Mutating a minibinder against an AbiEi antitoxin

The target is a Spirochaetota transcriptional regulator, the AbiEi antitoxin of a type IV toxin–antitoxin system.

Target sequence: MLKTRDYVMYELRSYASPKSKLTQMIKKGEIIQIVRTVYADSLSDPKLAAASMIHSPCYISFETALAYHQMIPERVFEVKSAGFQLKKEKRFDTPFGRYSFLYIPEAVFPWAVEPAIEQGHGFRLATKEKALLDTLYKIRSVTSRNALQALLFDDLRLEEETIMQMDWHVIQSLVPLYRSTTLKTLVRWRDAQ

Starting binder: SYRERTPRKVPRVARKYARTFRRIARALSGEPAGERRQRLREAAKTLGEMALLEREEYIRPFQ

Modelled complex:
């Protein structure tokens, strides 16, 4: 079970020194400290759901969401999330692995994210469409349709049928909110198919 | 240990994210007013649920 520090201190309230008991439990491996404010009972506790407890608000996106949706063949070790109102990327090295929180424009942040549950813990996950857009948003200007096609299918190794079957109405409604040259090129590429 | 909460505290969410909602509304200015209003409600619900999930769900068991 994932727990906040306040929750852990509440569970330990009957001890003479809850802080000392917590330190002892960590040393004995009875509880795992993920970050200063977040704890887990086990390394088998939900890895994706932990992101929203580390930094809030956020949603799982980028390569992590692409892999979750089975859009890319690679195994993704880092948990990548879009973070709300970030000035810079945040990174946390934890017993669960690395967590990264990346900037996404505030105006596009709340769209095309879905509720998810992992072992009773709620979190937010980018849809296939949002994960693609967030990933492409981080790539520097691509202005050529041919270069965009190579990016999608050679570099990212996405499947053409998977991309063509996406909800392009949603994509077209979101792309202007990013104000991104690469994403404008994505729409032009799709229109020429 | 989780309890899903509705974003019933819309006034708090609106104040906390007032700049964000103004930016979203400006970005949607080209849409019909009904569709813009619906999209703004969806955004408010989503942001409210994210904030409620992280703030209230983890703290409320103590109260």
């Amino acid at each position: 079970m994932l727990k906040t520090r306040d929750y852990v201190m509440y569970e330990l309230r009957s001890y003479a020194s809850p802080k000392s008991k917590l330190t002892q439990m960590i040393k004995k491996g009875e509880i795992i400290q993920i970050v200063r404010t977040v704890y887990a009972d086990s390394l088998s506790d939900p890895k994706l759901a932990a992101a929203s407890m580390i930094h809030s608000p956020c949603y799982i996106s980028f390569e992590t969401a692409l892999a979750y949706h089975q859009m890319i063949p690679e195994r993704v070790f880092e948990v990548k999330s879009a973070g709300f109102q970030l000035k810079k990327e945040k990174r946390f090295d934890t017993p669960f692995g690395r967590y990264s929180f990346l900037y996404i424009p505030e105006a596009v942040f709340p769209w095309a994210v879905e509720p998810a549950i992992e072992q009773g813990h709620g979190f937010r996950l980018a849809t296939k469409e949002k994960a693609l857009l967030d990933t492409l948003y981080k790539i520097r200007s691509v202005t050529s349709r041919n270069a965009l096609q190579a990016l999608l299918f050679d570099d990212l190794r996405l499947e053409e049928e998977t991309i063509m079957q996406m909800d392009w109405h949603v994509i077209q409604s979101l792309v202007p909110l990013y104000r991104s040259t690469t994403l404008k090129t994505l729409v032009r590429w799709r229109d020429a198919q | 240990s989780y309890r899903e909460r509705t974003p019933r505290k819309v006034p708090r969410v609106a104040r906390k994210y007032a700049r964000t909602f103004r930016r979203i509304a400006r970005a949607l200015s080209g849409e019909p007013a009904g569709e813009r209003r619906q999209r703004l409600r969806e955004a408010a619900k989503t942001l409210g649920e994210m904030a409620l999930l992280e703030r209230e769900e983890y703290i409320r068991p103590f109260q």

Every structure and effect on binding here is a computed prediction, presumably a reasonable guess but never a measurement.

Step 1. The mutation Y58→F removes a hydroxyl from the binder's second helix, where the tyrosine rests against target T4. Predicted binding is essentially unchanged, so the starting design remains the running best. The phenylalanine makes no lasting contact, which suggests that the one with T4 contributes little.

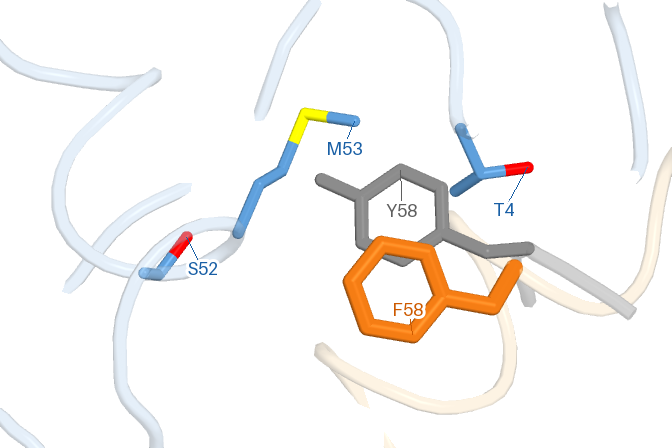
Y58→F beside target T4, S52 and M53, with the old side chain gray, the new one orange and target residues blue. Each close-up shows one of several predicted models, with close polar atoms joined by dashes; the text goes by what most predictions agree on, which may be fewer bonds.

Step 2. L53→Q puts a polar amide in place of a second-helix leucine lying against target G122 and F123. The calculation favors it, and it becomes the running best. The glutamine has no steady partner, but the binder shifts: its K16 reaches target Q85, its M50 moves from target R124 to F84, and its E49 loses a salt bridge to R124. The gain may come from this repositioning.

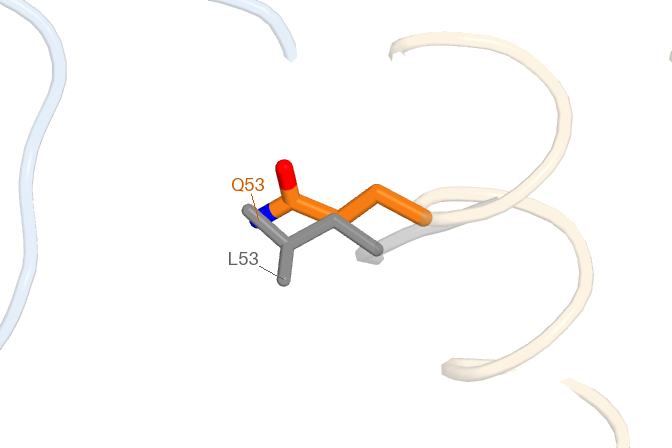
L53→Q, with no target residue near enough to draw.

Step 3. E4→R and K16→S in the first helix accompany A43→F in the second. E4 has no steady partner, K16 touches target F84 and Q85, and A43 touches target W111. The set is predicted to weaken binding greatly and is dropped. The binder can no longer be placed reliably. Phenylalanine may be too bulky beside W111, though its effect is not isolated.

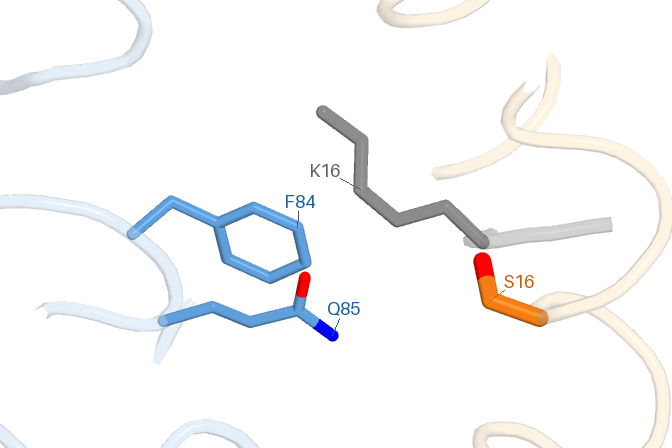
K16→S with target F84 and Q85.

Step 4. Y2→Q, E4→F and Y17→I all alter the first helix. Of the old residues only Y17 steadily touches the target, at F84. The calculation disfavors the trio, and the running best stands. With no dependable pose to inspect, loss of aromatic packing on F84 is only a possible cause.

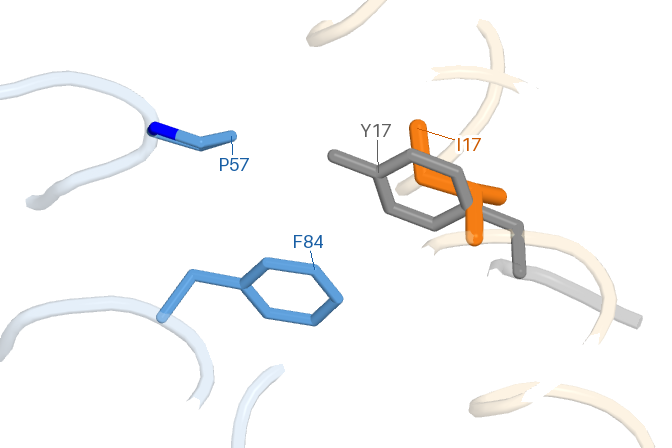
Y17→I with target P57 and F84.

Step 5. L47→M lengthens a second-helix side chain that only grazes target P110. It is predicted to impair binding and is not kept. The methionine reaches target F84 in a shifted pose, while binder M50 loses F84 and binder K16 loses target Q85. Other contacts form, including the salt bridge from binder E49 to target R124, but apparently do not compensate.

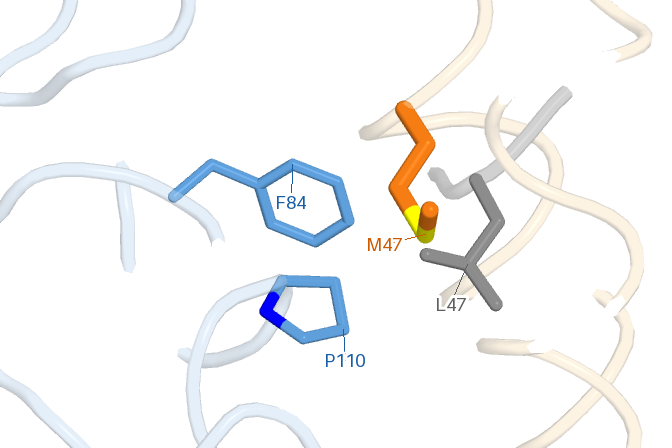
L47→M with target F84 and P110.

Step 6. Y2→R, K16→L and T20→R change the first helix. Y2 has no steady partner, and K16 touches target F84 and Q85. T20 lies against target F84 and E106 and hydrogen-bonds to Q85 and E106. Strongly disfavored by the calculation, the variant is discarded. Its placement is uncertain, perhaps because a long, charged arginine fits poorly where threonine meets the F84 ring.

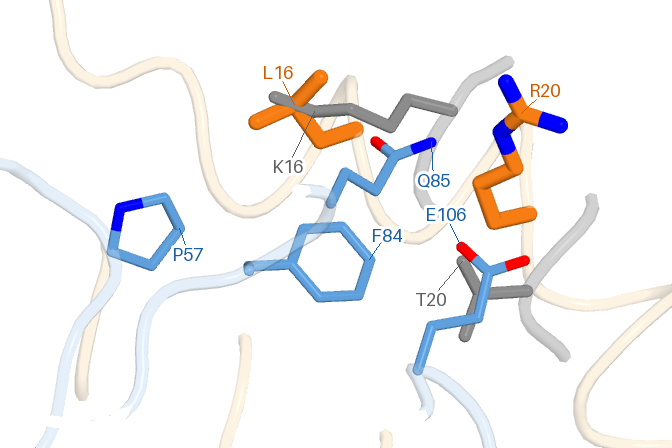
T20→R and K16→L with target P57, F84, Q85 and E106.

Step 7. T20→I and A27→L in the first helix come with E31→M in the following loop. T20 holds its contacts with target F84, Q85 and E106, A27 grazes target L177, and E31 has no steady partner. Together they are predicted to strengthen binding greatly, giving a new running best. In a shifted pose, I20 sits against target P57 and F84, L27 meets target E106 and A107, and M31 brushes L177. Binder K16 now hydrogen-bonds to target S56. Better nonpolar packing plausibly outweighs the threonine's lost hydrogen bonds, but no single mutation can take the credit.

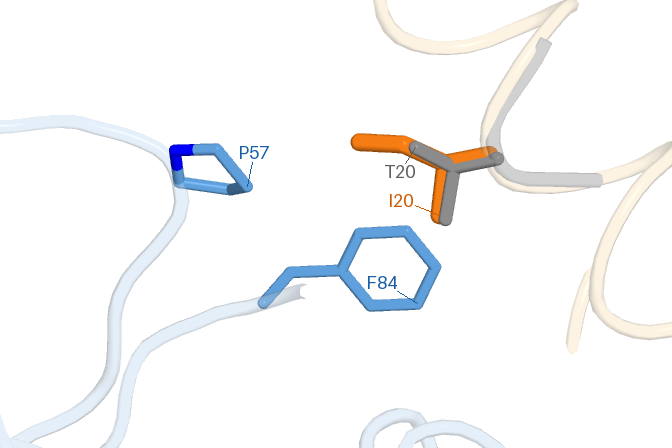
T20→I with target P57 and F84.

Step 8. Q53→Y and E57→Q lie in the second helix. In the current pose Q53 hydrogen-bonds to the backbone of target G122 and F123, and E57 touches target M53. The calculation is about indifferent, so neither is kept. The tyrosine still touches G122, Q57 retains M53, and binder K16 gains a bond to the backbone of target S56, possibly offsetting the lost hydrogen bonds.

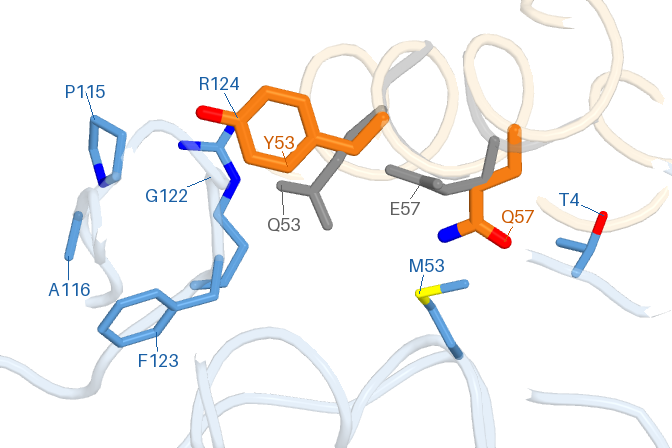
Q53→Y and E57→Q with target residues including M53, G122 and F123.

Step 9. K16→E and I20→S in the first helix join F62→R in the binder's tail. K16 bonds to target S56, I20 covers target P57 and F84, and F62 touches target Y10. Binding is predicted to weaken sharply, and the running best is retained. No trustworthy pose emerges. Reversing a charge while replacing two hydrophobic side chains probably removes too much support.

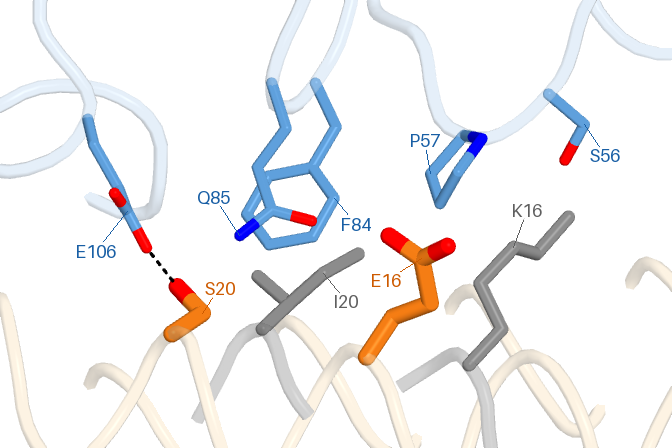
I20→S and K16→E with target residues including S56, P57 and F84.

Step 10. R22→L replaces a first-helix arginine that has no steady contact with the target. Predicted binding stays about level, and the mutation is left behind. Leucine finds no partner either, so this position likely lies outside the interface.

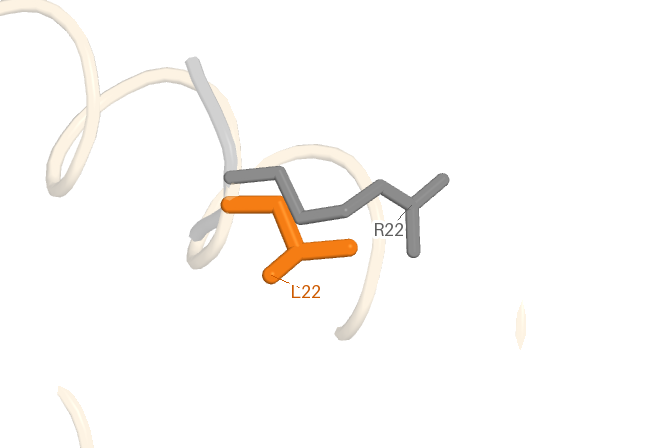
R22→L, with no target residue near enough to draw.

Step 11. E54→W and R60→K in the second helix accompany F62→M in the tail. E54 hydrogen-bonds to target S56 and R60 to target H121, while F62 rests on target Y10. The calculation heavily disfavors the set, which is dropped. The binder has no reliable placement. Tryptophan cannot accept a hydrogen bond as glutamate does, which is one of several possible causes.

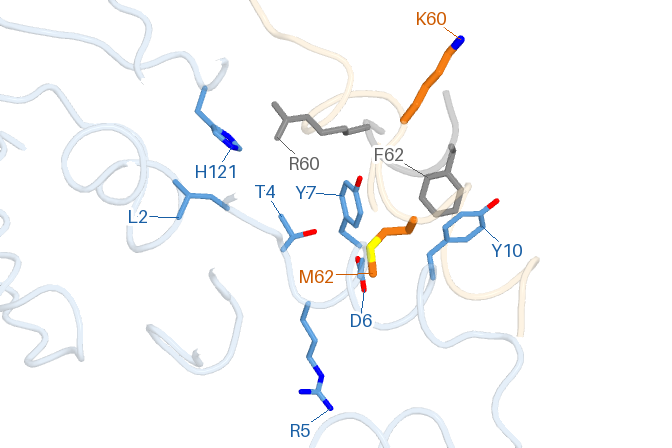
R60→K and F62→M with target residues including Y7, Y10 and H121.

Step 12. R19→Y changes a first-helix residue bonded to target Q85, and A43→V enlarges a second-helix residue against target P110 and W111. The pair is predicted to impair binding, leaving the running best in place. Both new residues keep those partners, but binder L47 loses target F109. The branched valine may wedge the helix away, consistent with the phenylalanine in step 3, although neither is tested alone.

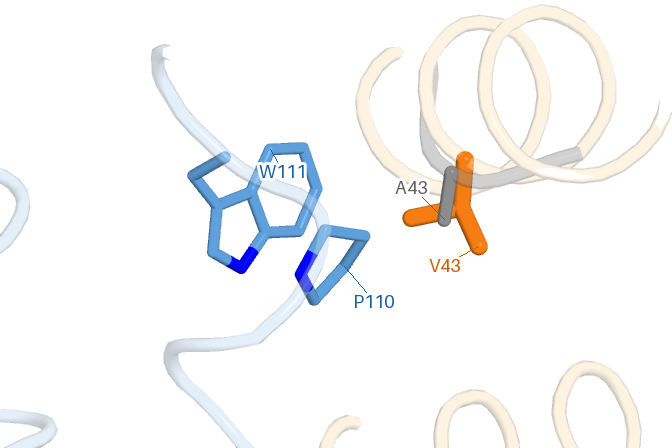
A43→V with target P110 and W111.

Step 13. K9→E and I20→L in the first helix come with E54→R in the second. K9 forms a salt bridge with target D6, I20 touches target P57 and F84, and E54 bonds to target S56. This combination is predicted to weaken binding severely and is set aside. In a shifted pose, L20 and R54 keep those partners and add others, but the D6 bridge disappears and binder K16, I24 and L47 each lose a contact. The two charge reversals may be responsible, with E9 repelled by D6 and R54 displacing K16 from S56.

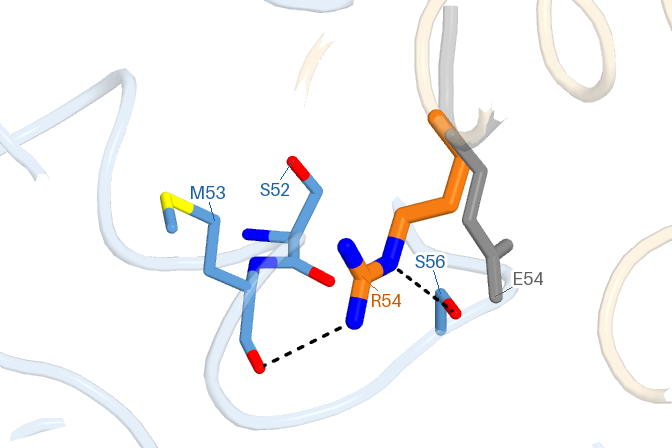
E54→R with target S52, M53 and S56.

Step 14. K16→T and R60→L remove a positive charge from each helix. K16 hydrogen-bonds to target S56 and R60 to target H121. The calculation disfavors the pair, so it is not carried forward. Threonine only brushes target P57, and leucine lies against target Y7. That packing seems a poor exchange for the hydrogen bonds of the longer side chains.

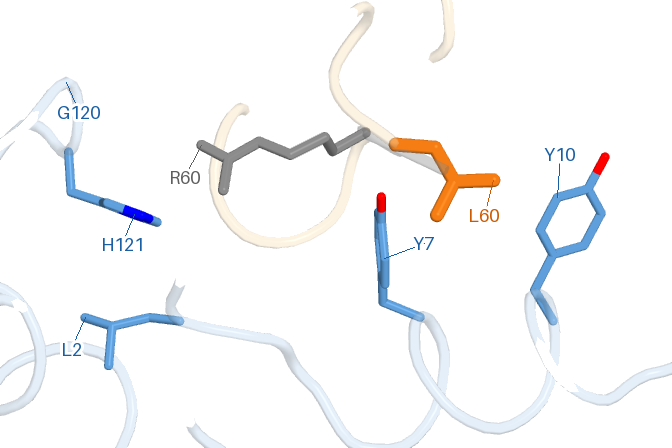
R60→L with target residues including Y7, G120 and H121.

Step 15. K16→R in the first helix and E42→D and E54→D in the second all preserve charge. K16 and E54 bond to target S56, and E42 touches target W111. Binding is predicted to weaken, and the running best stays. R16 and D42 hardly reach the old partners. D54 keeps S56 and forms a salt bridge with target R124, while binder E49 loses its own. Length and shape appear to matter as well as charge.

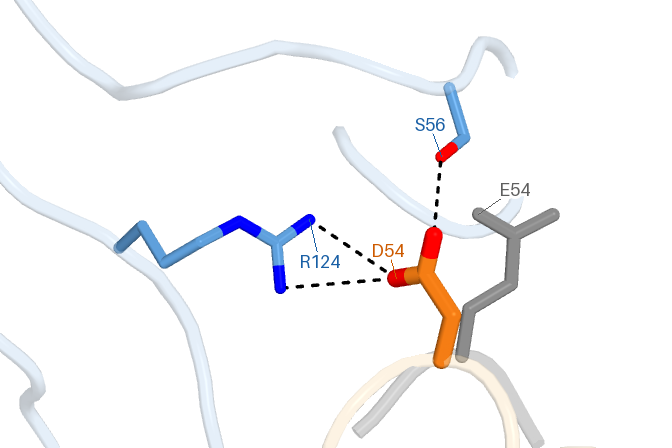
E54→D with target S56 and R124.

Step 16. M50→R replaces a second-helix methionine lying against target F109 and R124. This single mutation is predicted to impair binding greatly and is rejected. No credible pose remains, likely because the arginine brings a positive charge against a nonpolar ring and next to another arginine.

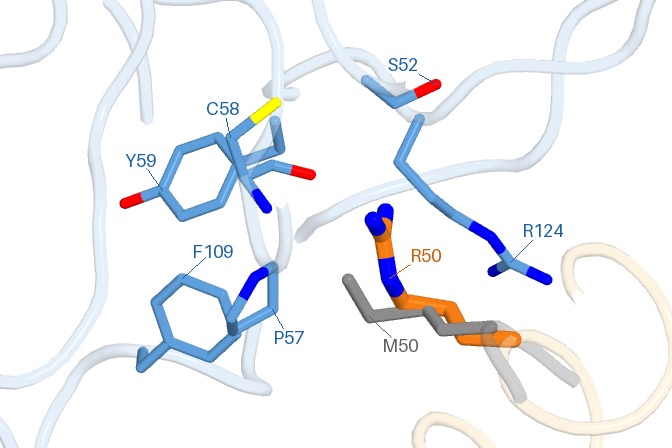
M50→R with target residues including P57, Y59, F109 and R124.

Step 17. P7→A in the first helix and R55→I in the second replace residues with no steady target contact. The pair is predicted to improve binding and becomes the running best. Neither new residue engages the target, and binder T46 loses target P110, so the contacts do not explain the gain. Replacing proline may steady the first helix.

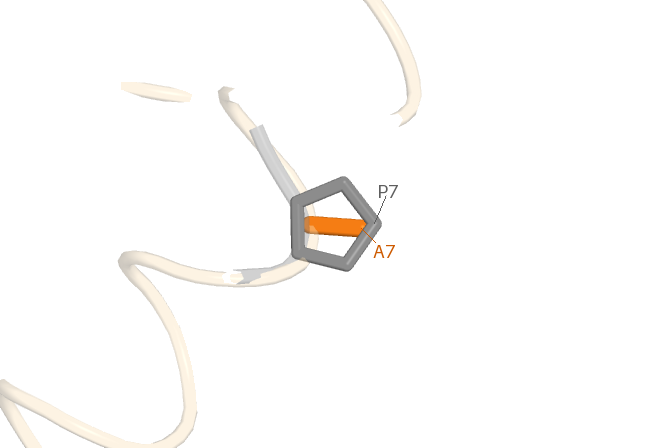
P7→A, with no target residue near enough to draw.

The overall best design comes from step 17 and carries P7→A, T20→I, A27→L, E31→M, L53→Q and R55→I. The calculation strongly favors it over the start and models its interface with confidence.

Final binder: SYRERTARKVPRVARKYARIFRRIARLLSGMPAGERRQRLREAAKTLGEMALQEIEEYIRPFQ

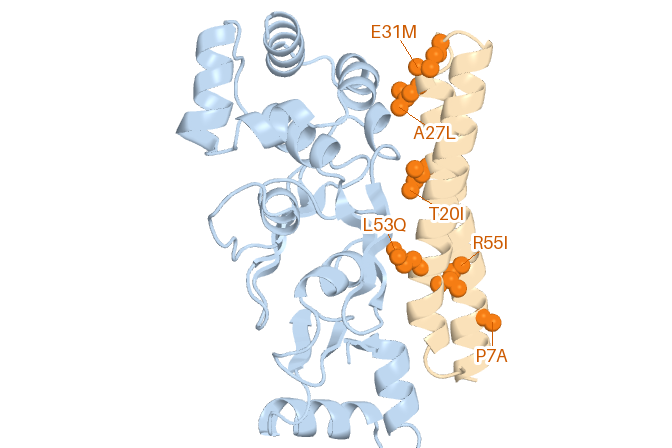
The final complex, with the target pale blue, the binder pale orange and side chains that differ from the start as orange spheres.

For this target, the predictions favor a nonpolar center. Binder Y17, I20 and I24 cover the patch formed by target P57, F84 and P110, binder L27 lies against target E106 and A107, and binder L47 and M50 meet target F109. Single mutations support leucine over methionine at binder position 47, methionine over arginine at 50, and glutamine over leucine at 53. A small residue seems best at 43, against target P110 and W111.

Around that center, the predictions favor long polar side chains. Binder K9 pairs with target D6, R23 with target E106, and E49 with target R124. Binder K16 and E54 hydrogen-bond to target S56, and Q53 and R60 reach the target backbone at F123 and G120. The predictions disfavor a positive charge at 50 and, on the less certain evidence of combined mutations, bulk at 43, polar residues at 20, charge reversal at 9, and replacement of K16 or E54.